The target is LIM domain only protein 3: MLSVQPKGKQKGCAGCNRKIKDRYLLKALDKYWHEDCLKCACCDCRLGEVGSTLYTKANLILCRRDYLRLFGTTGNCAACSKLIPAFEMVMRARDNVYHLDCFACQLCNQRFCVGDKFFLKNNMILCQTDYEEGLMKEGYAPQVR

The starting design is a 92-residue minibinder: MVKFQLSYNVPEDDDDEDDEEEEWFQAALSIEVPDDATEAERLQKIKEVVKEYFAERGVDEDSADADVILMDGDEPFRFFLKDLTVVEREPQ

Predicted structure:
Amino acid sequence: MLSVQPKGKQKGCAGCNRKIKDRYLLKALDKYWHEDCLKCACCDCRLGEVGSTLYTKANLILCRRDYLRLFGTTGNCAACSKLIPAFEMVMRARDNVYHLDCFACQLCNQRFCVGDKFFLKNNMILCQTDYEEGLMKEGYAPQVR
Amino acid sequence: MVKFQLSYNVPEDDDDEDDEEEEWFQAALSIEVPDDATEAERLQKIKEVVKEYFAERGVDEDSADADVILMDGDEPFRFFLKDLTVVEREPQ
């Protein structure tokens, strides 16, 4: 295996498996691509235009629009179930989104400060105190309710 | 200035035991970008700020599950940081 020195390296295109001889090439996903070979799996738009990004999920290479269409959510608040309006800042945990005012422990309603940690248990947001009390009931407290 | 929210989880070596229980952390962060910054420039700066944030806390960015939520002036959007790649164009 040759070193990673730039001189003399031969770059194969991850899309078509042929050597890239073009004046410019794209680097993405730890691989090299012809400019015409890195395309969105849904709309075939070229992803290597200057200043471009791409998204990968479910083994697909996608543009921003199709990534958001397939995997993005403007969904409902996981705490109150109401739709979150456009342009509203949200908190997110795993696949859930929350209004900022709804991002609180779901047992005691205590809000979290920036830098606080929180726990997801059974898809519920818990503060450390209520999480630890839940552990006491499951693991150390024999009384079951 | 562009503000964004970061929520992240650092999996332990054996995550099979924690399928219903996770410890998460949150931060409110910001980047400074020109008014005419492209989407890629803004997203690249976000990646850099998150990388610095993780380094200060000893978080391995390759193992962390990190969610980013921001307002893009035109629309809000949310993405996992690991799903995003900034494409580089190089001469040869």
């Amino acid at each position: 295996m040759l070193s990673v020195q730039p001189k003399g390296k031969q770059k194969g295109c991850a899309g078509c498996n042929r050597k890239i001889k073009d004046r410019y090439l794209l680097k993405a996903l730890d691989k090299y691509w012809h400019e015409d070979c890195l395309k969105c799996a849904c709309c075939d738009c070229r992803l290597g235009e200057v200043g471009s990004t791409l998204y990968t999920k479910a083994n697909l290479i996608l543009c921003r629009r199709d990534y958001l269409r397939l995997f993005g959510t403007t969904g409902n608040c996981a705490a109150c179930s109401k739709l979150i309006p456009a342009f509203e800042m949200v908190m997110r945990a795993r696949d859930n989104v929350y209004h900022l005012d709804c991002f609180a422990c779901q047992l005691c309603n205590q809000r979290f400060c920036v830098g606080d940690k929180f726990f997801l248990k059974n898809n519920m947001i818990l503060c450390q105190t209520d999480y630890e009390e839940g552990l006491m009931k499951e693991g150390y407290a024999p009384q079951v309710r | 200035m562009v503000k964004f929210q970061l929520s992240y989880n650092v999996p332990e070596d054996d995550d099979d035991e924690d399928d219903e229980e996770e410890e998460w952390f949150q931060a409110a962060l910001s980047i400074e970008v020109p008014d005419d910054a492209t989407e890629a420039e803004r997203l690249q700066k976000i990646k850099e700020v998150v990388k610095e944030y993780f380094a200060e806390r000893g978080v391995d960015e390759d193992s962390a599950d990190a969610d980013v939520i921001l307002m893009d002036g035109d629309e809000p959007f949310r993405f996992f940081l690991k799903d995003l790649t900034v494409v580089e164009r190089e001469p040869q």

The binder lies across an extended site. Its C-terminal strands pair with the target's backbone around Leu25, Lys27 and Leu54, its second strand runs along target residues 115 to 120, and its middle meets the target's Tyr55, Arg64, Tyr67 and Arg92. All structures and effects on binding described here are computed, not measured. Each step mutates the current lead, the best design so far, and is compared with it.

What does Val87→Phe do in the loop between the binder's last two strands? Predicted affinity rises sharply. Valine touches the target's Leu26, Leu38, Ser52, Thr53 and Leu54. Phenylalanine keeps these and the backbone hydrogen bond to Ser52, and also reaches Ala28, Leu47 and Gly48. The ring probably fills a hydrophobic pocket that valine leaves partly empty. This design becomes the current lead.

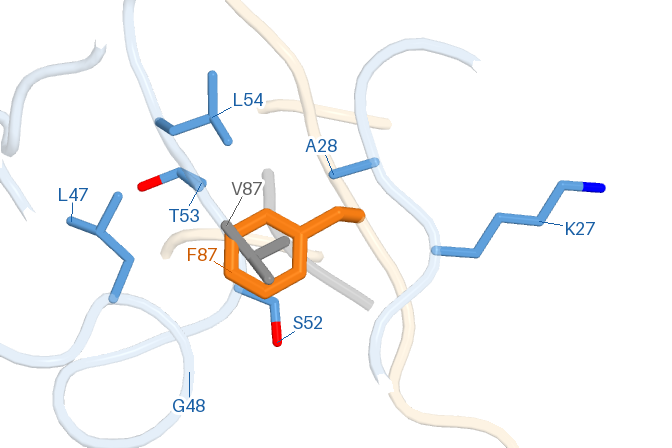
Val87→Phe beside the target's Ala28, Leu47, Gly48 and Leu54, with the old side chain gray, the new one orange and target residues blue. Here and below, any dashes link polar atoms that lie close in one sampled model; the text counts only contacts that most of the models share.

How does Phe77→Glu fare in the binder's fourth strand? It brings a large predicted loss and is dropped. The ring rests against the target's Tyr55, Arg64 and Leu68, whereas glutamate touches only Arg64, and the binder's Asp72 loses its salt bridge to that arginine. Despite the nearby positive charge, the patch seems to need a nonpolar surface.

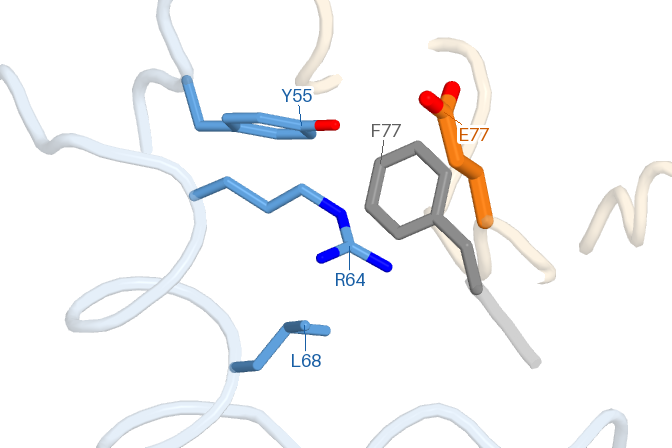
Phe77→Glu with the target's Tyr55, Arg64 and Leu68.

What follows from Thr85→Val in the fifth strand? Predicted affinity is essentially unchanged, and the current lead stays. These similarly shaped residues both contact the target's Leu29 and Leu54 and share a backbone hydrogen bond with Leu54, so the hydroxyl appears dispensable.

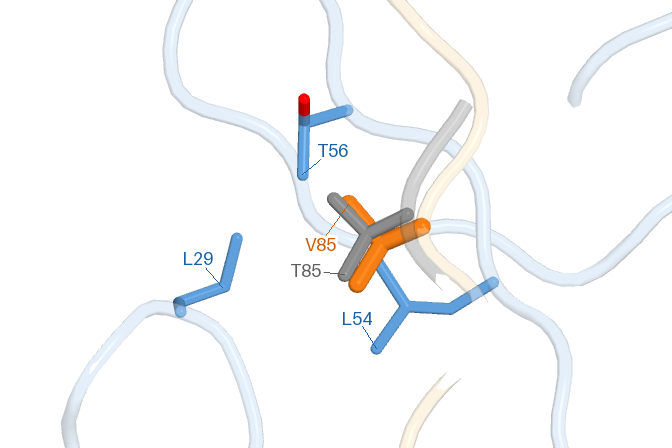
Thr85→Val with the target's Leu29, Leu54 and Thr56.

What about Ser7→Met/Glu22→Arg/Ala40→Ile/Leu43→Met? The set comes out far behind in the prediction, with no reliable placement on the target, and is discarded. Glu22 forms a salt bridge with the target's Arg94, so arginine could turn attraction into repulsion. Ala40 sits against the target's Ser52, while Ser7 and Leu43 only graze the surface. No single mutation can be blamed.

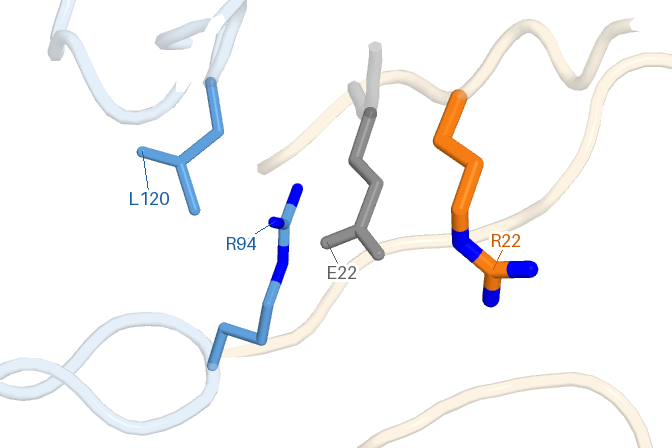
Glu22→Arg, laid onto the earlier design's pose, with the target's Arg94 and Leu120.

Where does Ala40→Asn/Phe77→Trp/Arg89→Ser/Gln92→His lead? The modelled interaction gets much weaker, the binding mode becomes uncertain, and the set is left behind. Serine cannot replace Arg89's salt bridge to the target's Glu35. The other mutations alter residues that meet the target's Ser52, the Tyr55 patch and the backbone at Ile20 and Asp22, and their effects cannot be separated.

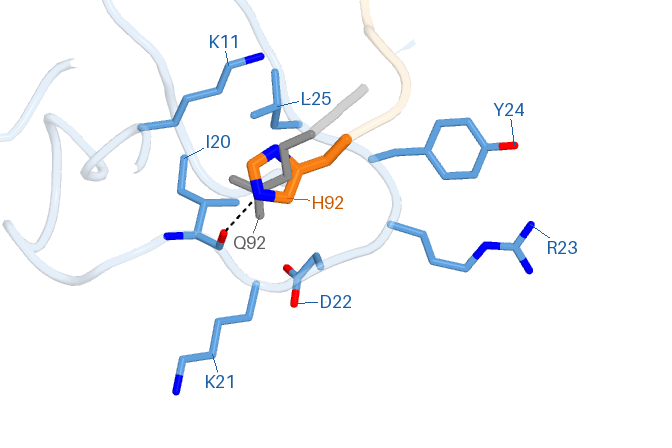
Gln92→His near the target's Ile20, Asp22, Arg23 and Leu25.

How does the binder respond to Glu39→Ser/Phe77→Leu/Phe87→Met/Glu90→Asp? Predicted affinity falls steeply, with no dependable pose, so the current lead stands. The set removes two interface rings and the charge with which Glu39 pairs with the target's Arg64, and shortens a side chain lying against the target's Lys27. Any of these could contribute.

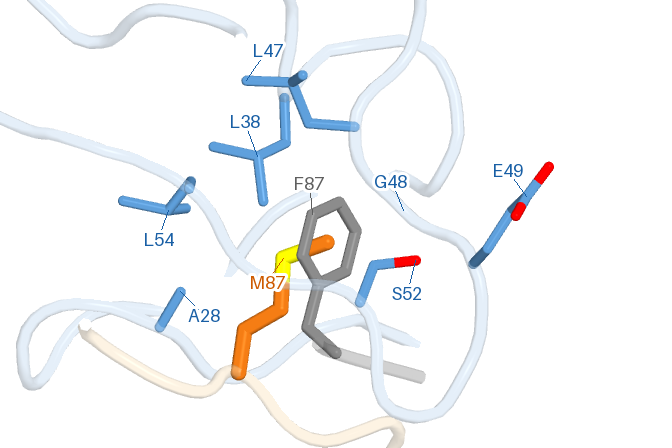
Phe87→Met among the target's Ala28, Leu38, Leu47 and Leu54.

What is the effect of Phe25→Gln/Asp83→Tyr/Arg89→Val/Gln92→Tyr? It is predicted to diminish binding greatly, leaves the complex poorly defined, and is not kept. In the current lead, Asp83 and Arg89 form salt bridges with the target's Lys57 and Glu35, which neither replacement can do. The Phe25 and Gln92 contacts are also at stake, so the cause remains open.

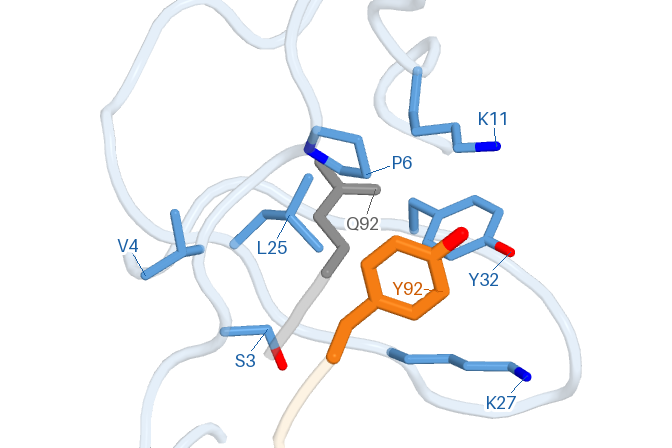
Gln92→Tyr near the target's Lys11, Leu25, Lys27 and Tyr32.

What does Phe25→Thr do alone, in the second strand? It gives a predicted loss and is dropped. Phenylalanine lies against the target's Lys117, possibly covering its aliphatic stem, while the smaller threonine touches Gly115 instead. The binder's Asn9 gains contacts, but its Glu39 loses the salt bridge to the target's Arg64, suggesting effects beyond the mutated site.

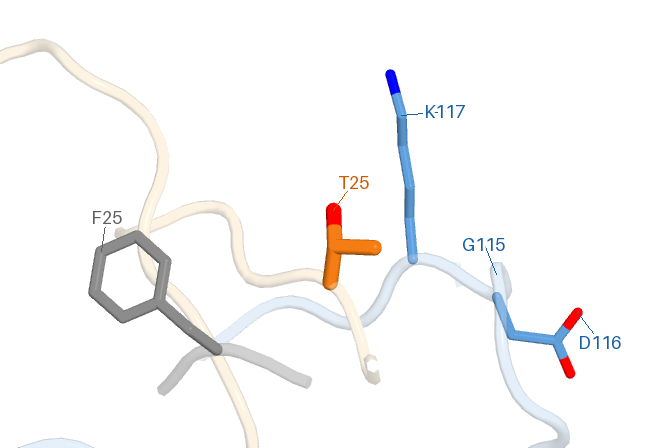
Phe25→Thr, with the old binder laid onto the new pose, beside the target's Gly115, Asp116 and Lys117.

How does Phe87→Ile compare? It comes out behind in the prediction, and phenylalanine stays. Isoleucine still reaches the target's Leu47 and Gly48 but misses Ala28, which the binder's Thr85 now touches. The branched chain probably fills the pocket less completely than the ring.

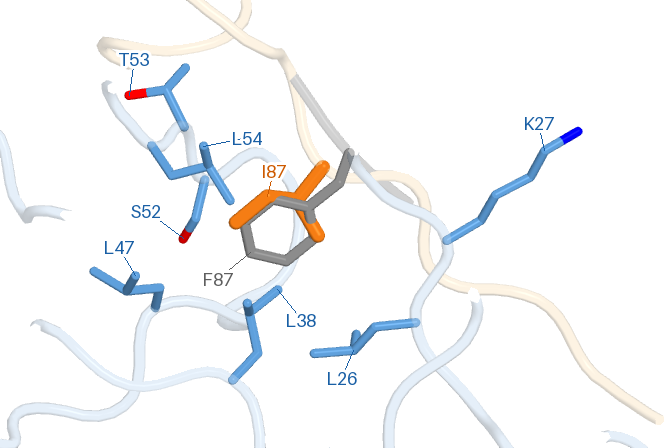
Phe87→Ile among the target's Leu26, Leu38, Leu47 and Leu54.

What happens with Glu21→Val/Glu23→Val/Thr85→Val/Glu90→Val? The modelled interaction gets stronger, and all four are carried into the current lead. Position 21 moves from the target's Lys121, Tyr131 and like-charged Glu138 to Lys117 and Phe119. Position 23 gives up its salt bridge to Lys117 and touches Gly115, while the binder's Glu12 takes over that bridge. The second strand thus appears to slide along the target. Val90 contacts the target's Leu25 instead of Lys27, and Val85 keeps threonine's contacts. Valine suits strands and nonpolar neighbours, but the credit belongs to the set, and Thr85→Val alone was neutral.

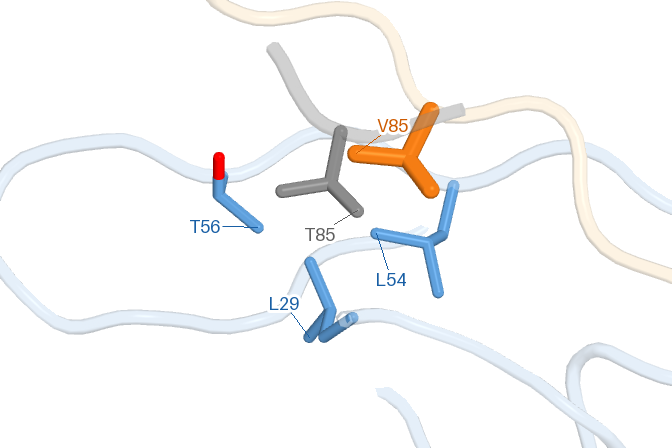
Thr85→Val with the target's Leu29, Leu54 and Thr56.

What does Phe87→Val do in this background? Predicted affinity falls a long way, so the reversion is rejected. Contacts with the target's Ala28, Leu47 and Gly48 disappear and the binder shifts. This mirrors the first step and supports the inference that the pocket needs filling.

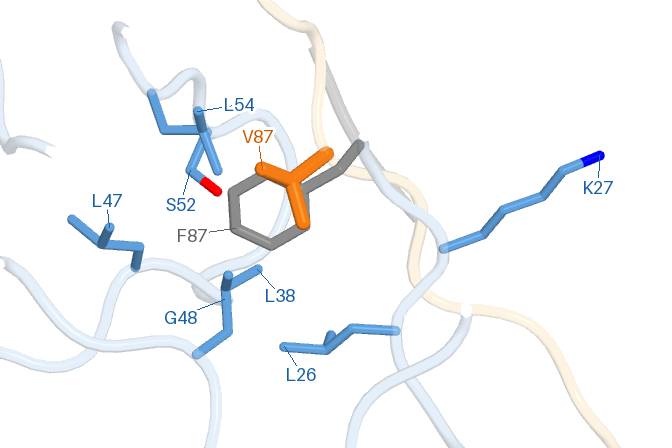
Phe87→Val among the target's Leu26, Leu38, Leu47 and Gly48.

How does Glu88→Ala fare in the sixth strand? The result is a predicted loss, and glutamate is retained. Both residues make the same backbone hydrogen bond to the target's Lys27, so local contacts do not explain it. Farther off, the binder's Glu12 loses its salt bridge to the target's Lys117, while Glu22 gains one to Arg94.

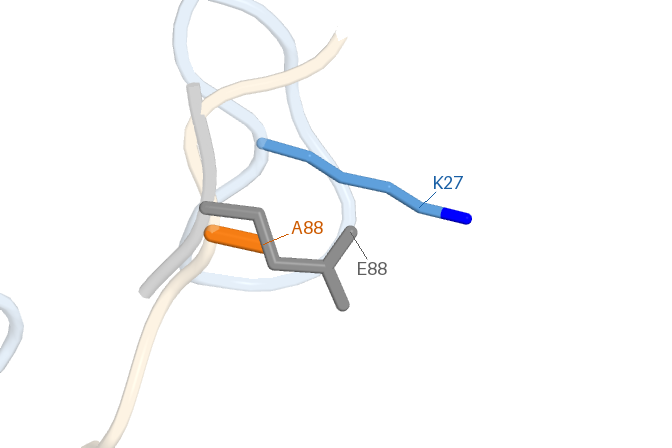
Glu88→Ala beside the target's Lys27.

What comes of Val50→Leu in the binder's helix? It is predicted to boost binding and joins the current lead. Neither residue touches the target consistently. Elsewhere, the binder's Arg78 gains contact with the target's Phe87, and its Asp72 loses the salt bridge to Arg64. Leucine favors helices and may improve internal packing, but the contacts offer no clear explanation.

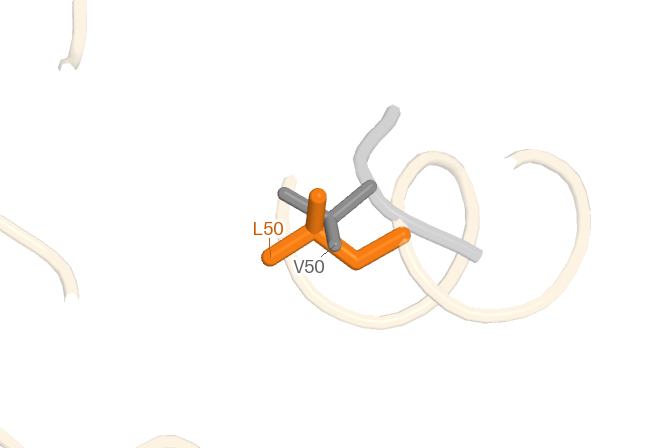
Val50→Leu, with no target residue close enough to be drawn.

What does Gln92→Lys do at the C-terminus? The prediction stays about level, and glutamine remains. Lysine gives up hydrogen bonds to the backbone of the target's Ile20 and Asp22, gains contact with Lys21, and keeps the Leu25 contact and backbone pairing with Arg23. The exchange appears roughly even.

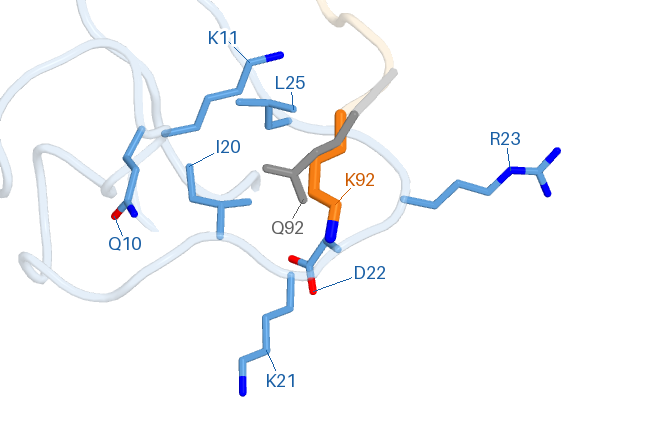
Gln92→Lys near the target's Ile20, Lys21, Asp22, Arg23 and Leu25.

And Pro76→Trp, in the loop before the fourth strand? The modelled interaction gets far weaker, and proline stays. Proline touches the target's Phe87, and tryptophan adds Glu88 and Met89, but the binder's Gln5 loses Met89 and its Asn9 loses a hydrogen bond to the target's Arg92 backbone. The bulky ring may displace neighbours, or the loop may need proline's rigidity.

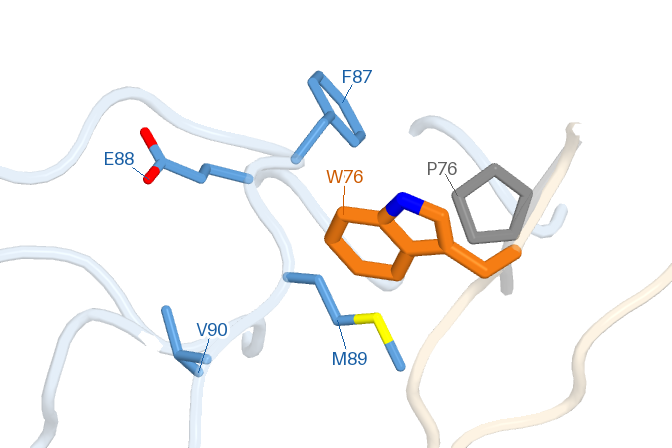
Pro76→Trp, with the old binder laid onto the new pose, beside the target's Phe87, Glu88 and Met89.

How does the binder's Phe87→Asn turn out? It produces a large predicted loss, with no trustworthy arrangement of the complex, and is dropped. A small polar amide is presumably a poor match for the leucine-lined pocket that the ring occupies.

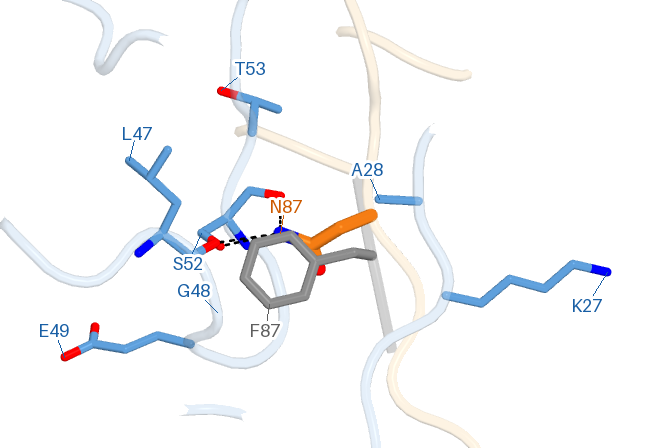
Phe87→Asn near the target's Ala28, Leu47, Gly48 and Ser52.

What results from Asp67→Val in the third strand? Predicted affinity falls, and aspartate is kept. Its salt bridge to the target's Arg92 gives way to a glancing contact, the binder shifts, and Asn9 loses its hydrogen bond to the backbone of that arginine. The charge pair probably helps hold this region in place.

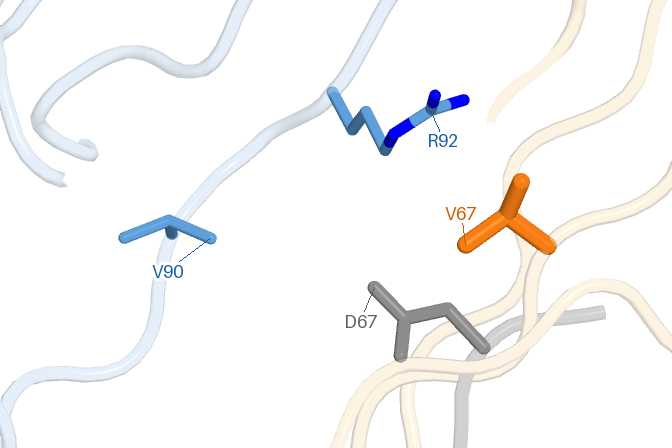
Asp67→Val with the target's Val90 and Arg92.

The best design overall carries Glu21→Val/Glu23→Val/Val50→Leu/Thr85→Val/Val87→Phe/Glu90→Val and comes out far ahead of the start in the prediction, with a confidently modelled interface.

Its sequence is: MVKFQLSYNVPEDDDDEDDEVEVWFQAALSIEVPDDATEAERLQKIKEVLKEYFAERGVDEDSADADVILMDGDEPFRFFLKDLVVFERVPQ

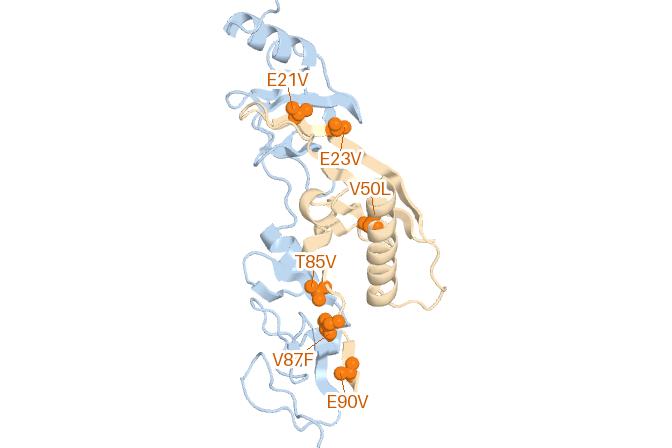
The final complex, with the target pale blue, the binder pale orange and side chains that differ from the start as orange spheres.

For this target, the predictions favor strands that pair with its backbone, anchored by well-fitted hydrophobic side chains. The clearest preference is phenylalanine at binder position 87, in the pocket lined by the target's Leu26, Ala28, Leu38, Leu47 and Leu54; isoleucine does less well, and valine and asparagine far less. They also favor Phe77 against the target's Tyr55 and Leu68, Asp67 opposite its Arg92, proline at 76, glutamate at 88 and leucine at 50. Valines at 21, 23 and 90 are supported only as a group, and positions 85 and 92 tolerate the single swaps tried. The salt bridges from binder Glu39, Asp83 and Arg89 persist in the best model, though none was tested alone. The predictions argue against shrinking or adding polarity to the aromatic residues at 25, 77 and 87, removing the acids at 67 and 88, and putting tryptophan at 76.